# A minibinder at the surface of Immunity protein 21

The starting design was a helical minibinder of 68 residues that laid its first and third helices against Immunity protein 21, from Pseudomonadota. Every structure and binding outcome I'll describe was computed rather than measured.

The target sequence: MNKYAISDWINSSGGPLVVMEEAKAPLWNGSSGNPSDFDLSCQPADYAGRLAVHGADVLVLGDEPLQTAVATSDSQQLIVRWKWADSEADVLTAIEKIDFGAINIIEELTINWINQPLVVFDAADTFDPAQCLRLSTHRGANQVSTFIYQPTSRTSLLVHSIVAV

The starting binder: QRRKKDYKMIAKSLLNIANEKLPDSDEVNGFKEFFKELLNSEEELTDEEVEEVREIQRKIVLKIKALQ

Backbone model:
């Protein structure tokens, strides 16, 4: 079993969350503009897509608006999106049991993050350092691998694993 | 686990959000009725219906932000 430190859970207002370098997050204009950064974040149709704006590489956590947390261990940096589960305890138990040698990766991309930490926040908002999750990844190129983890019919998670390229 | 089936789950989530966060209006009630029709149908969404769910999602979020 992997031991994880897990963040609080955040929600969006019904659209995407975004993941980007905190150093560049103040450039995010939220829903202000035409097209706004939020409008652009709605274009990718993937579970996790890449968006380049304001000289920043942004990971867009799209598709269904799901309650989201960050789970970090010595070896794994995960973004965990809650599809369904009976309790947070079941979610935490499920995360600790993931066998990364046996998962079925359904999407994969490379994204370049030079500065740390990264922040996770609602694409429709301007950046608020009090209203975000934080995580750290390898400086430089990272591979983001997306999979659905459903250990039982009662527990299903959408997971984005982030590892150095 | 195809993407069109995922959009029915998205429509269900958006219906719940609209009921919780948005006041009634002709436009919002139209969104809700569209989602209810999708959820009551056993047929897969057309490509046009998928794009409409995505556009309505954007509009719902913008309406929620306008109340803040």
């Amino acid at each position: 079993m992997n031991k994880y430190a897990i963040s609080d859970w955040i929600n969006s207002s019904g659209g995407p969350l975004v993941v980007m370098e905190e150093a560049k997050a103040p450039l995010w204009n939220g829903s202000s503009g035409n097209p706004s950064d939020f409008d652009l974040s709605c274009q990718p149709a993937d579970y996790a897509g890449r968006l380049a704006v304001h000289g920043a590489d942004v990971l867009v956590l799209g598709d269904e608006p799901l309650q989201t947390a960050v789970a970090t261990s010595d070896s794994q940096q995960l973004i965990v999106r809650w599809k369904w589960a009976d309790s947070e305890a079941d979610v935490l138990t499920a995360i600790e049991k993931i066998d990364f040698g046996a998962i079925n990766i359904i999407e994969e991309l490379t994204i370049n993050w030079i500065n740390q930490p990264l922040v996770v926040f609602d694409a429709a908002d301007t950046f608020d350092p009090a209203q975000c999750l934080r995580l750290s990844t390898h400086r430089g190129a990272n591979q983001v691998s997306t999979f659905i983890y459903q250990p039982t019919s009662r527990t299903s998670l959408l997971v984005h694993s982030i590892v150095a390229v | 686990q195809r993407r069109k089936k995922d959009y029915k789950m998205i429509a269900k989530s958006l219906l719940n959000i609209a009921n919780e966060k948005l006041p009634d209006s002709d436009e919002v009630n139209g969104f809700k009725e569209f989602f209810k029709e999708l959820l009551n149908s056993e047929e897969e969404l057309t490509d046009e219906e998928v794009e409409e769910v995505r556009e309505i999602q954007r509009k719902i979020v913008l309406k929620i932000k306008a109340l803040q």

On binder helix 1, D6, I10 and S13 faced target Y47 and the loop from D63 to P65. On helix 3, R54 hydrogen-bonded to the target backbone from C42 to P44, while R58 and K65 formed salt bridges with target D39 and D125. Between those bridges, binder V61 and L62 rested against target F38. Each trial made swaps in the best design so far, which I'll call the baseline.

## Helix 3 and target F38

The first trial was R58L, and predicted binding weakened relative to the baseline. Arginine had lain along target F38 and C42 while pairing its charge with D39. Leucine, shorter and neutral, only grazed F38. The binder also shifted, and its R54 lost hydrogen bonds to target C42 and Q43, so the arginine probably helped position the helix.

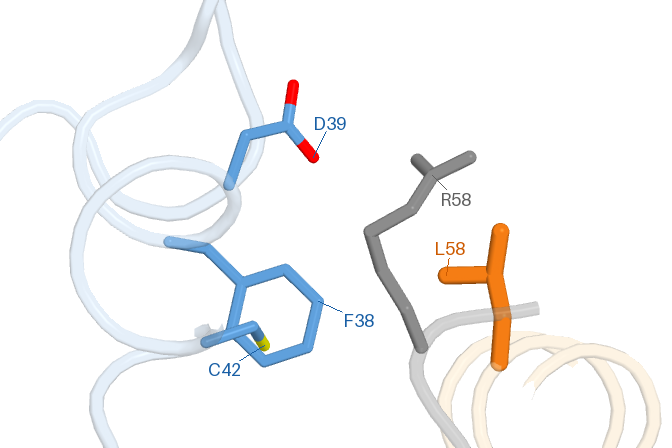
R58L beside target F38, D39 and C42, with the old side chain gray, the new one orange and target residues blue. In every panel, a dashed line is a polar contact in that particular model; the text counts only contacts that most of the models share.

Next came L62K, which I'd call a heavy loser for predicted binding. Leucine had covered part of target F38, and with lysine the binder could not be placed reliably. My inference is that a charged group was a poor substitute against that aromatic ring.

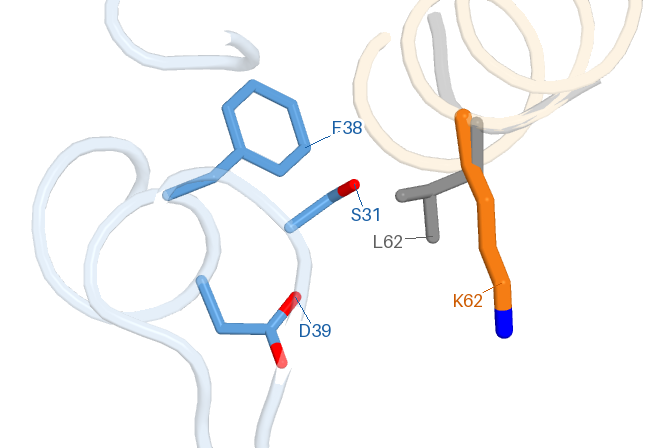
L62K, laid onto the earlier design's pose, near target S31, F38 and D39.

## Helix 1 and the N-terminus

Variant L14F had far lower predicted affinity than the baseline. Binder L14 had only brushed target G14, yet the swap left no dependable binding pose. The larger ring may have lacked room, though the contacts don't establish that.

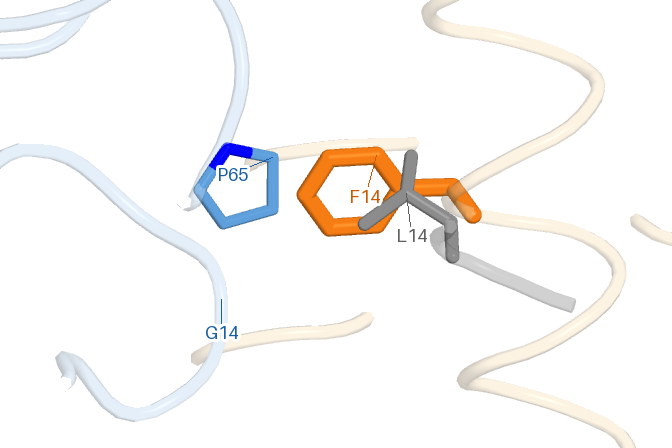
L14F near target G14 and P65.

For modelled binding, D6W/I10Y/L14Q was very harmful. Binder D6 had hydrogen-bonded to target Y47, I10 had leaned on target D63 and E64, and L14 had skimmed target G14. No convincing complex emerged, and I can't divide the blame between the added aromatic bulk and the polar glutamine.

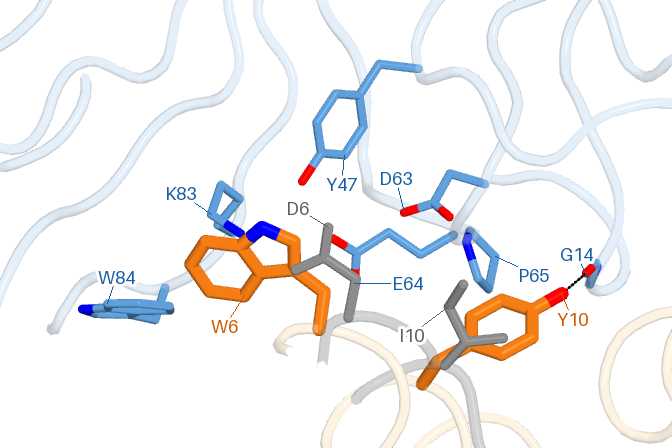
D6W and I10Y with target residues including Y47, D63, E64 and P65.

With Q1F, predicted binding weakened sharply. Binder Q1 had no lasting contact with the target, but phenylalanine there left the whole pose uncertain. The contacts don't explain this one.

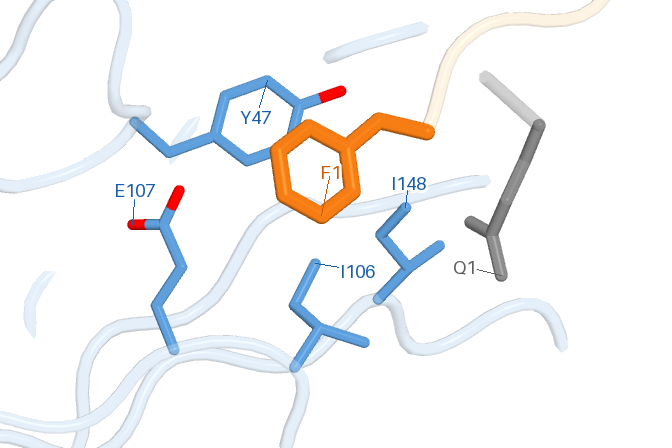
Q1F near target Y47, I106, E107 and I148.

## Around target D125 and S13

I'd call K65Y a loser for predicted binding. Lysine had lain against target A124 and made a salt bridge with D125. Tyrosine still touched D125 but brought no positive charge, which suggests that the charge pairing was worth more than contact alone.

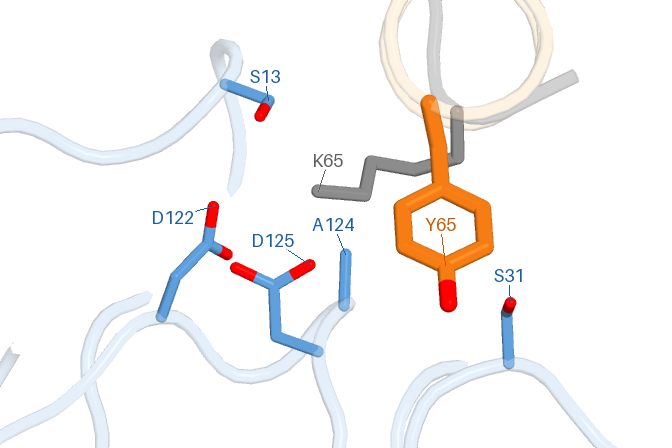
K65Y with target residues including A124 and D125.

Variant I17H/R54W/V61S came out far below the baseline in computed affinity. Histidine settled against target P65, and serine hydrogen-bonded to target S13 while staying against G14 and F38. Tryptophan, however, lay on target D63 without arginine's hydrogen bonds to the backbone of C42, Q43 and P44. I suspect that loss, although the trial didn't isolate it.

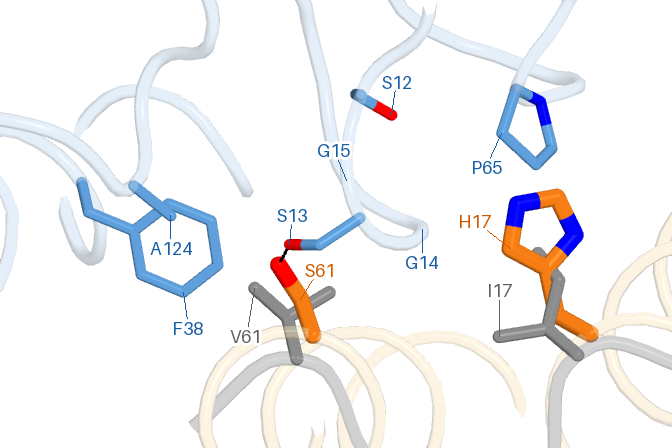
V61S and I17H with target residues including S13, G14, F38 and P65.

## Facing target Y47

For predicted binding, Q1S/D6E/S13Q was beneficial, and it became the baseline. At binder position 6, glutamate kept the hydrogen bond to target Y47 and now also nestled against that residue, though it remained near the like charge of D63. Binder Q13 traded serine's hydrogen bond with target E64 for one to the P65 backbone, and touched both residues. Position 1 still had no regular partner. The longer side chains plausibly reached the surface better, but the three swaps arrived together.

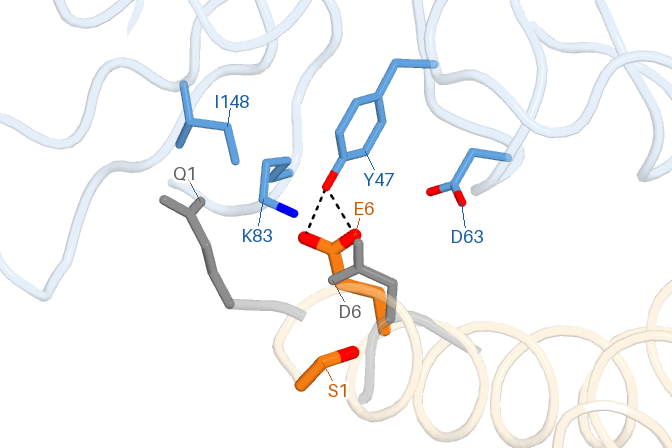
D6E and Q1S near target Y47, D63, K83 and I148.

With R3P, predicted binding improved, and this swap was carried forward too. Arginine had hydrogen-bonded to the backbone of target A45, touched Y47 and paired with D63, whereas proline kept only the Y47 contact.

The gains lay elsewhere. Binder R2 formed a salt bridge with target E64, while target D63 took a hydrogen bond from binder Y7 and a salt bridge from binder R54. Binder E6 also no longer sat close to that aspartate. Proline restricts the backbone, so it may have organized the loop while freeing D63 for other partners.

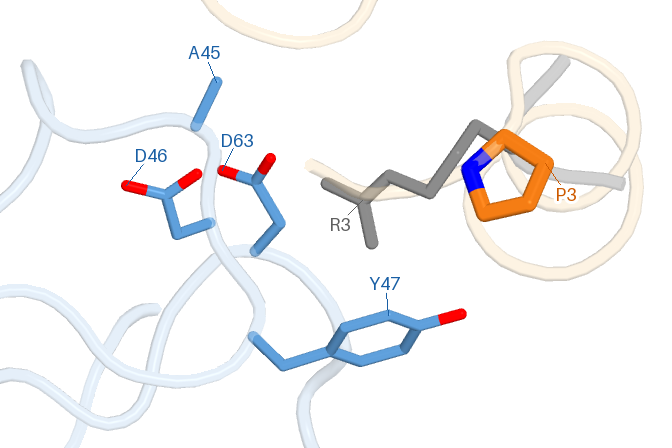
R3P beside target A45, D46, Y47 and D63.

## Across both helices

I'd call E6F/Q13H/R54N a big loser for predicted binding. Phenylalanine touched target Y47 without the hydrogen bond, and histidine lay against target E64 and P65. Asparagine held none of arginine's contacts, giving up both the target backbone and D63. The links from binder R2 to target E64 and from binder Y7 to target D63 weakened too, losing a salt bridge and a hydrogen bond. The cost probably reflected this wider loss of polar contacts.

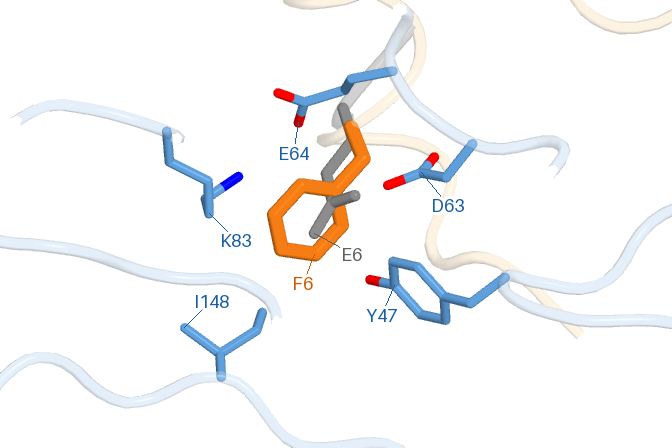
E6F with target residues including Y47, D63 and E64.

Variant Q57H/L62S/K65T had much lower expected affinity than the baseline. Binder Q57 had hydrogen-bonded to the backbone of target G14 and D63, L62 had met target F38, and K65 had paired with target D125. With no trustworthy pose for the variant, I can't say which contacts survived or which swap mattered most.

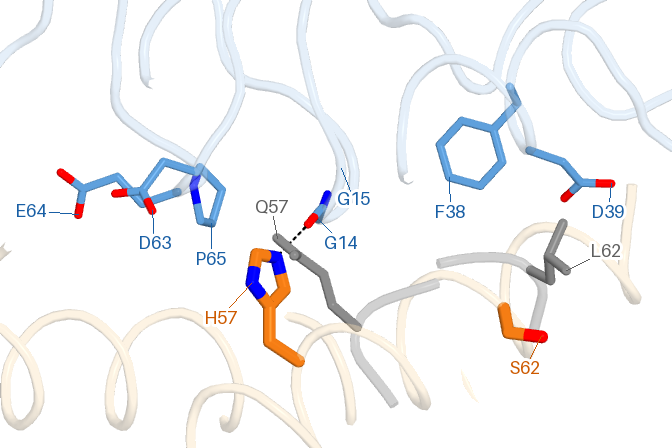
Q57H and L62S with target residues including G14, F38 and D63.

For computed binding, E6D/R58D/L62F was severely harmful, and no clear pose was found. The swaps shortened a partner of target Y47, put an acid where arginine had paired with target D39, and enlarged the side chain beside target F38. Repulsion from D39 is plausible, but any of them could have contributed.

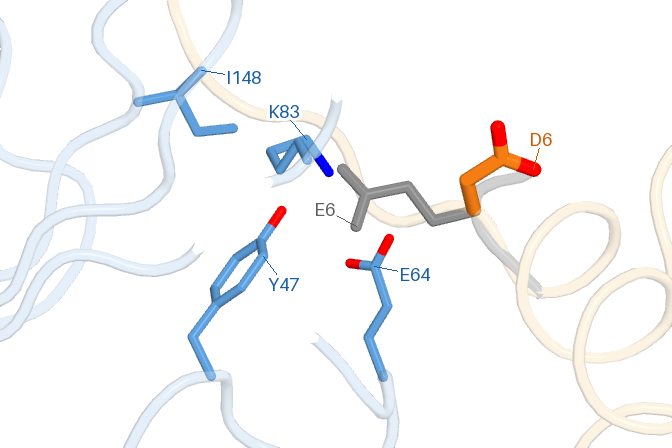
E6D, laid onto the earlier design's pose, near target Y47, E64, K83 and I148.

## Around target D63 and E64

With Q57R, predicted binding was essentially unchanged, so the baseline kept glutamine. Arginine retained the hydrogen bond to the backbone of target D63, added a salt bridge there and stretched along G14, G15 and P16. It gave up the hydrogen bond to G14, so gains and losses may have cancelled.

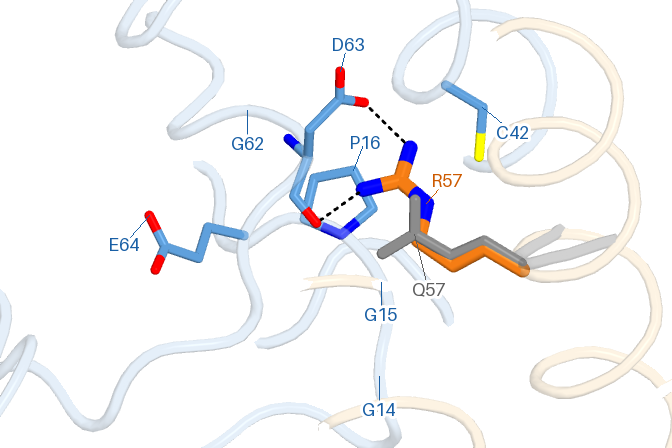
Q57R with target residues including G14, G15, P16 and D63.

I'd call R2I neutral for predicted binding, and it wasn't kept. Arginine's salt bridge with target E64 and hydrogen bond to G62 disappeared, along with its closeness to the positive R81. Isoleucine lay against target A45, D46, Y47 and D63, and its backbone hydrogen-bonded to that of A45. The binder's loop apparently had another, comparable way to sit.

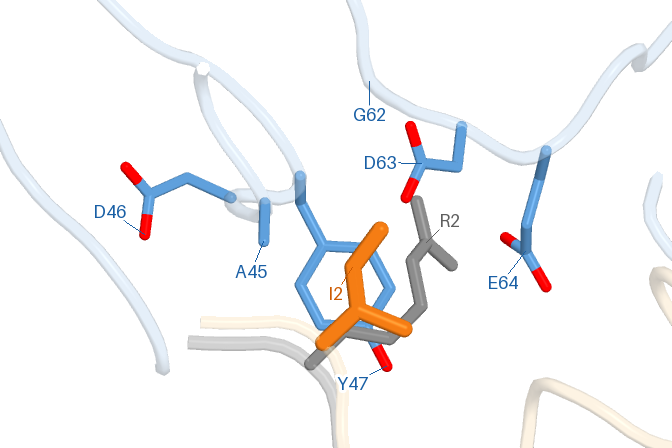
R2I with target residues including A45, Y47, G62 and E64.

Variant E6M/R54I/I64H fell far below the baseline in predicted affinity. Methionine touched target Y47 and D63 but lost the Y47 hydrogen bond, while histidine gained a bond to the backbone of target S13. Isoleucine scarcely reached target C42, leaving arginine's backbone bonds and salt bridge unmade. Every replacement of binder R54 so far had accompanied a large loss, though always alongside other swaps.

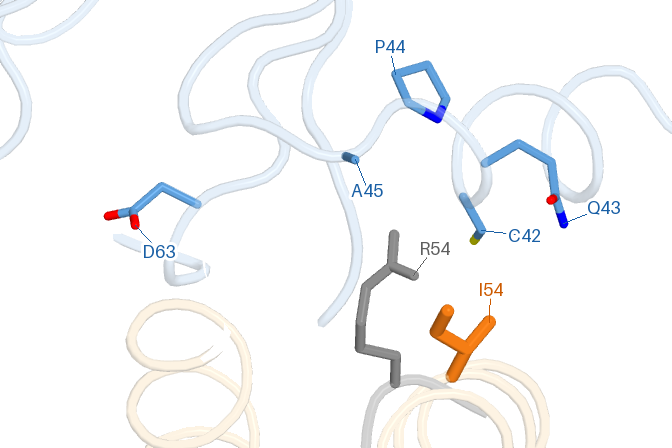
R54I beside target C42, Q43, P44, A45 and D63.

## The N-terminal loop and the start of helix 1

For modelled binding, E6D alone was very harmful. Glutamate had both hydrogen-bonded to target Y47 and rested on it, whereas aspartate found no stable partner. Binder R2 also left target Y47 and E64 and paired with D46. These two acids differ by just one methylene group, so on this baseline reach seemed to be what counted.

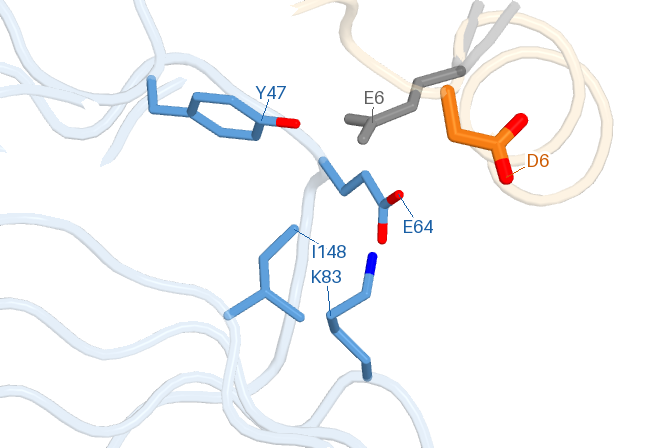
E6D near target Y47, E64, K83 and I148.

With S1Q/R2I/P3R, predicted binding weakened. The restored binder R3 formed salt bridges with target D63 and E107 and hydrogen-bonded to the A45 backbone. But binder Q1 and I2 made no sustained contact, and R54 lost its salt bridge with target D63. That fits the idea that the two arginines competed for this aspartate.

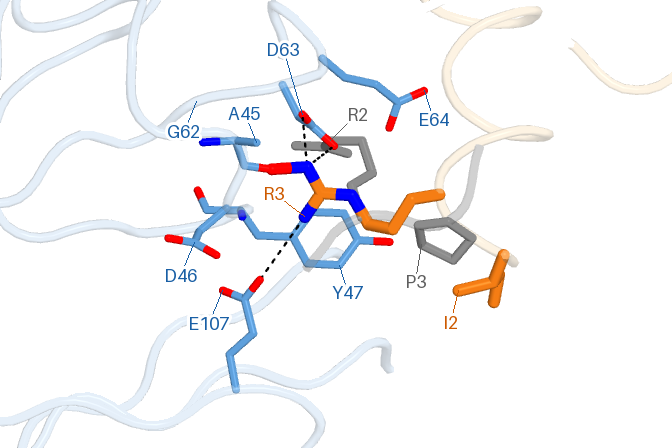
P3R and R2I with target residues including Y47, D63, E64 and E107.

I'd call P3R/E6D/Q13S a loser for predicted binding. Binder R3 and D6 only skimmed target Y47, while binder S13 stayed against target P65. The salt bridges from binder R2 and R54 were lost. Notice that the drop was milder than with E6D alone, so the cost of that swap probably depended on its neighbours.

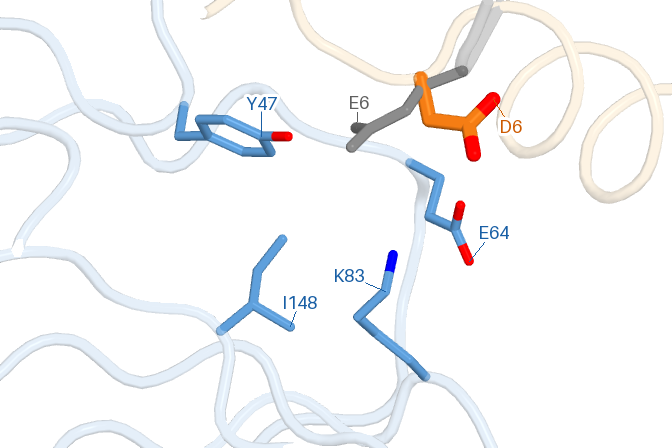
E6D in the three-swap variant, with target Y47, E64, K83 and I148.

## Along helix 3

Variant K59Q had predicted affinity similar to the baseline's and wasn't adopted. Neither lysine nor glutamine engaged the target consistently, which probably explains why removing this charge mattered so little.

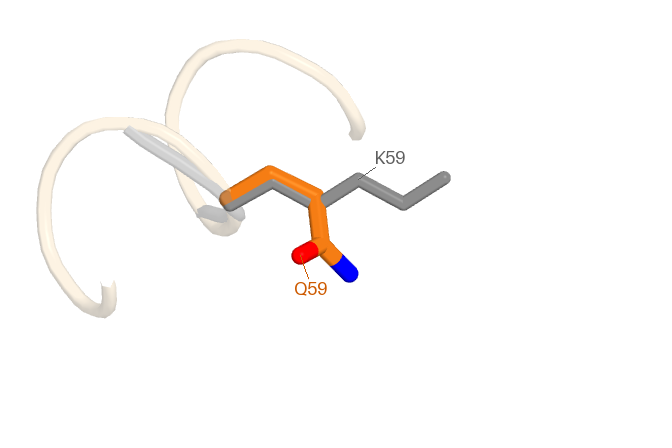
K59Q, with no target residue close enough to be drawn.

## The whole interface

The best design overall carried Q1S/R3P/D6E/S13Q. It was predicted to bind far better than the start, and its interface was modelled with confidence.

Its sequence: SRPKKEYKMIAKQLLNIANEKLPDSDEVNGFKEFFKELLNSEEELTDEEVEEVREIQRKIVLKIKALQ

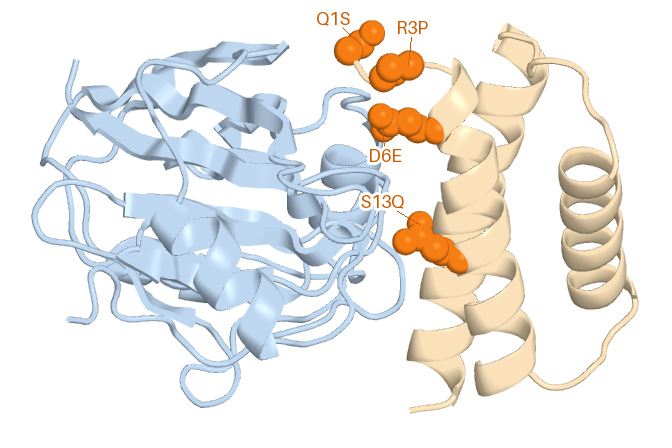
The final complex, with the target pale blue, the binder pale orange and side chains that differ from the start as orange spheres.

So what does this target want? On binder helix 3, the predictions favored long, positive side chains facing target acids: R58 at D39, K65 at D125, and R54 at D63, where it also bonded to the backbone from C42 to P44. The best design kept aliphatic V61 and L62 against target F38. Binder position 57 accepted either glutamine or arginine, both able to donate hydrogen bonds to the target backbone.

Toward the binder's N-terminus, the predictions favored proline at position 3 and a glutamate at 6 long enough to reach target Y47. Binder Y7 and I10 met target D63, and Q13 and I17 lay against target P65, though none was tested alone. Position 2 tolerated arginine or isoleucine with the proline in place.

The predictions argued against replacing binder R58 or K65 with uncharged, hydrophobic side chains, putting lysine at 62, shortening E6, or adding phenylalanine at 1 or 14. Combined swaps also cast doubt on replacing R54. A new salt bridge did not by itself improve predicted binding, so each swap is best judged together with what its neighbours gain and lose.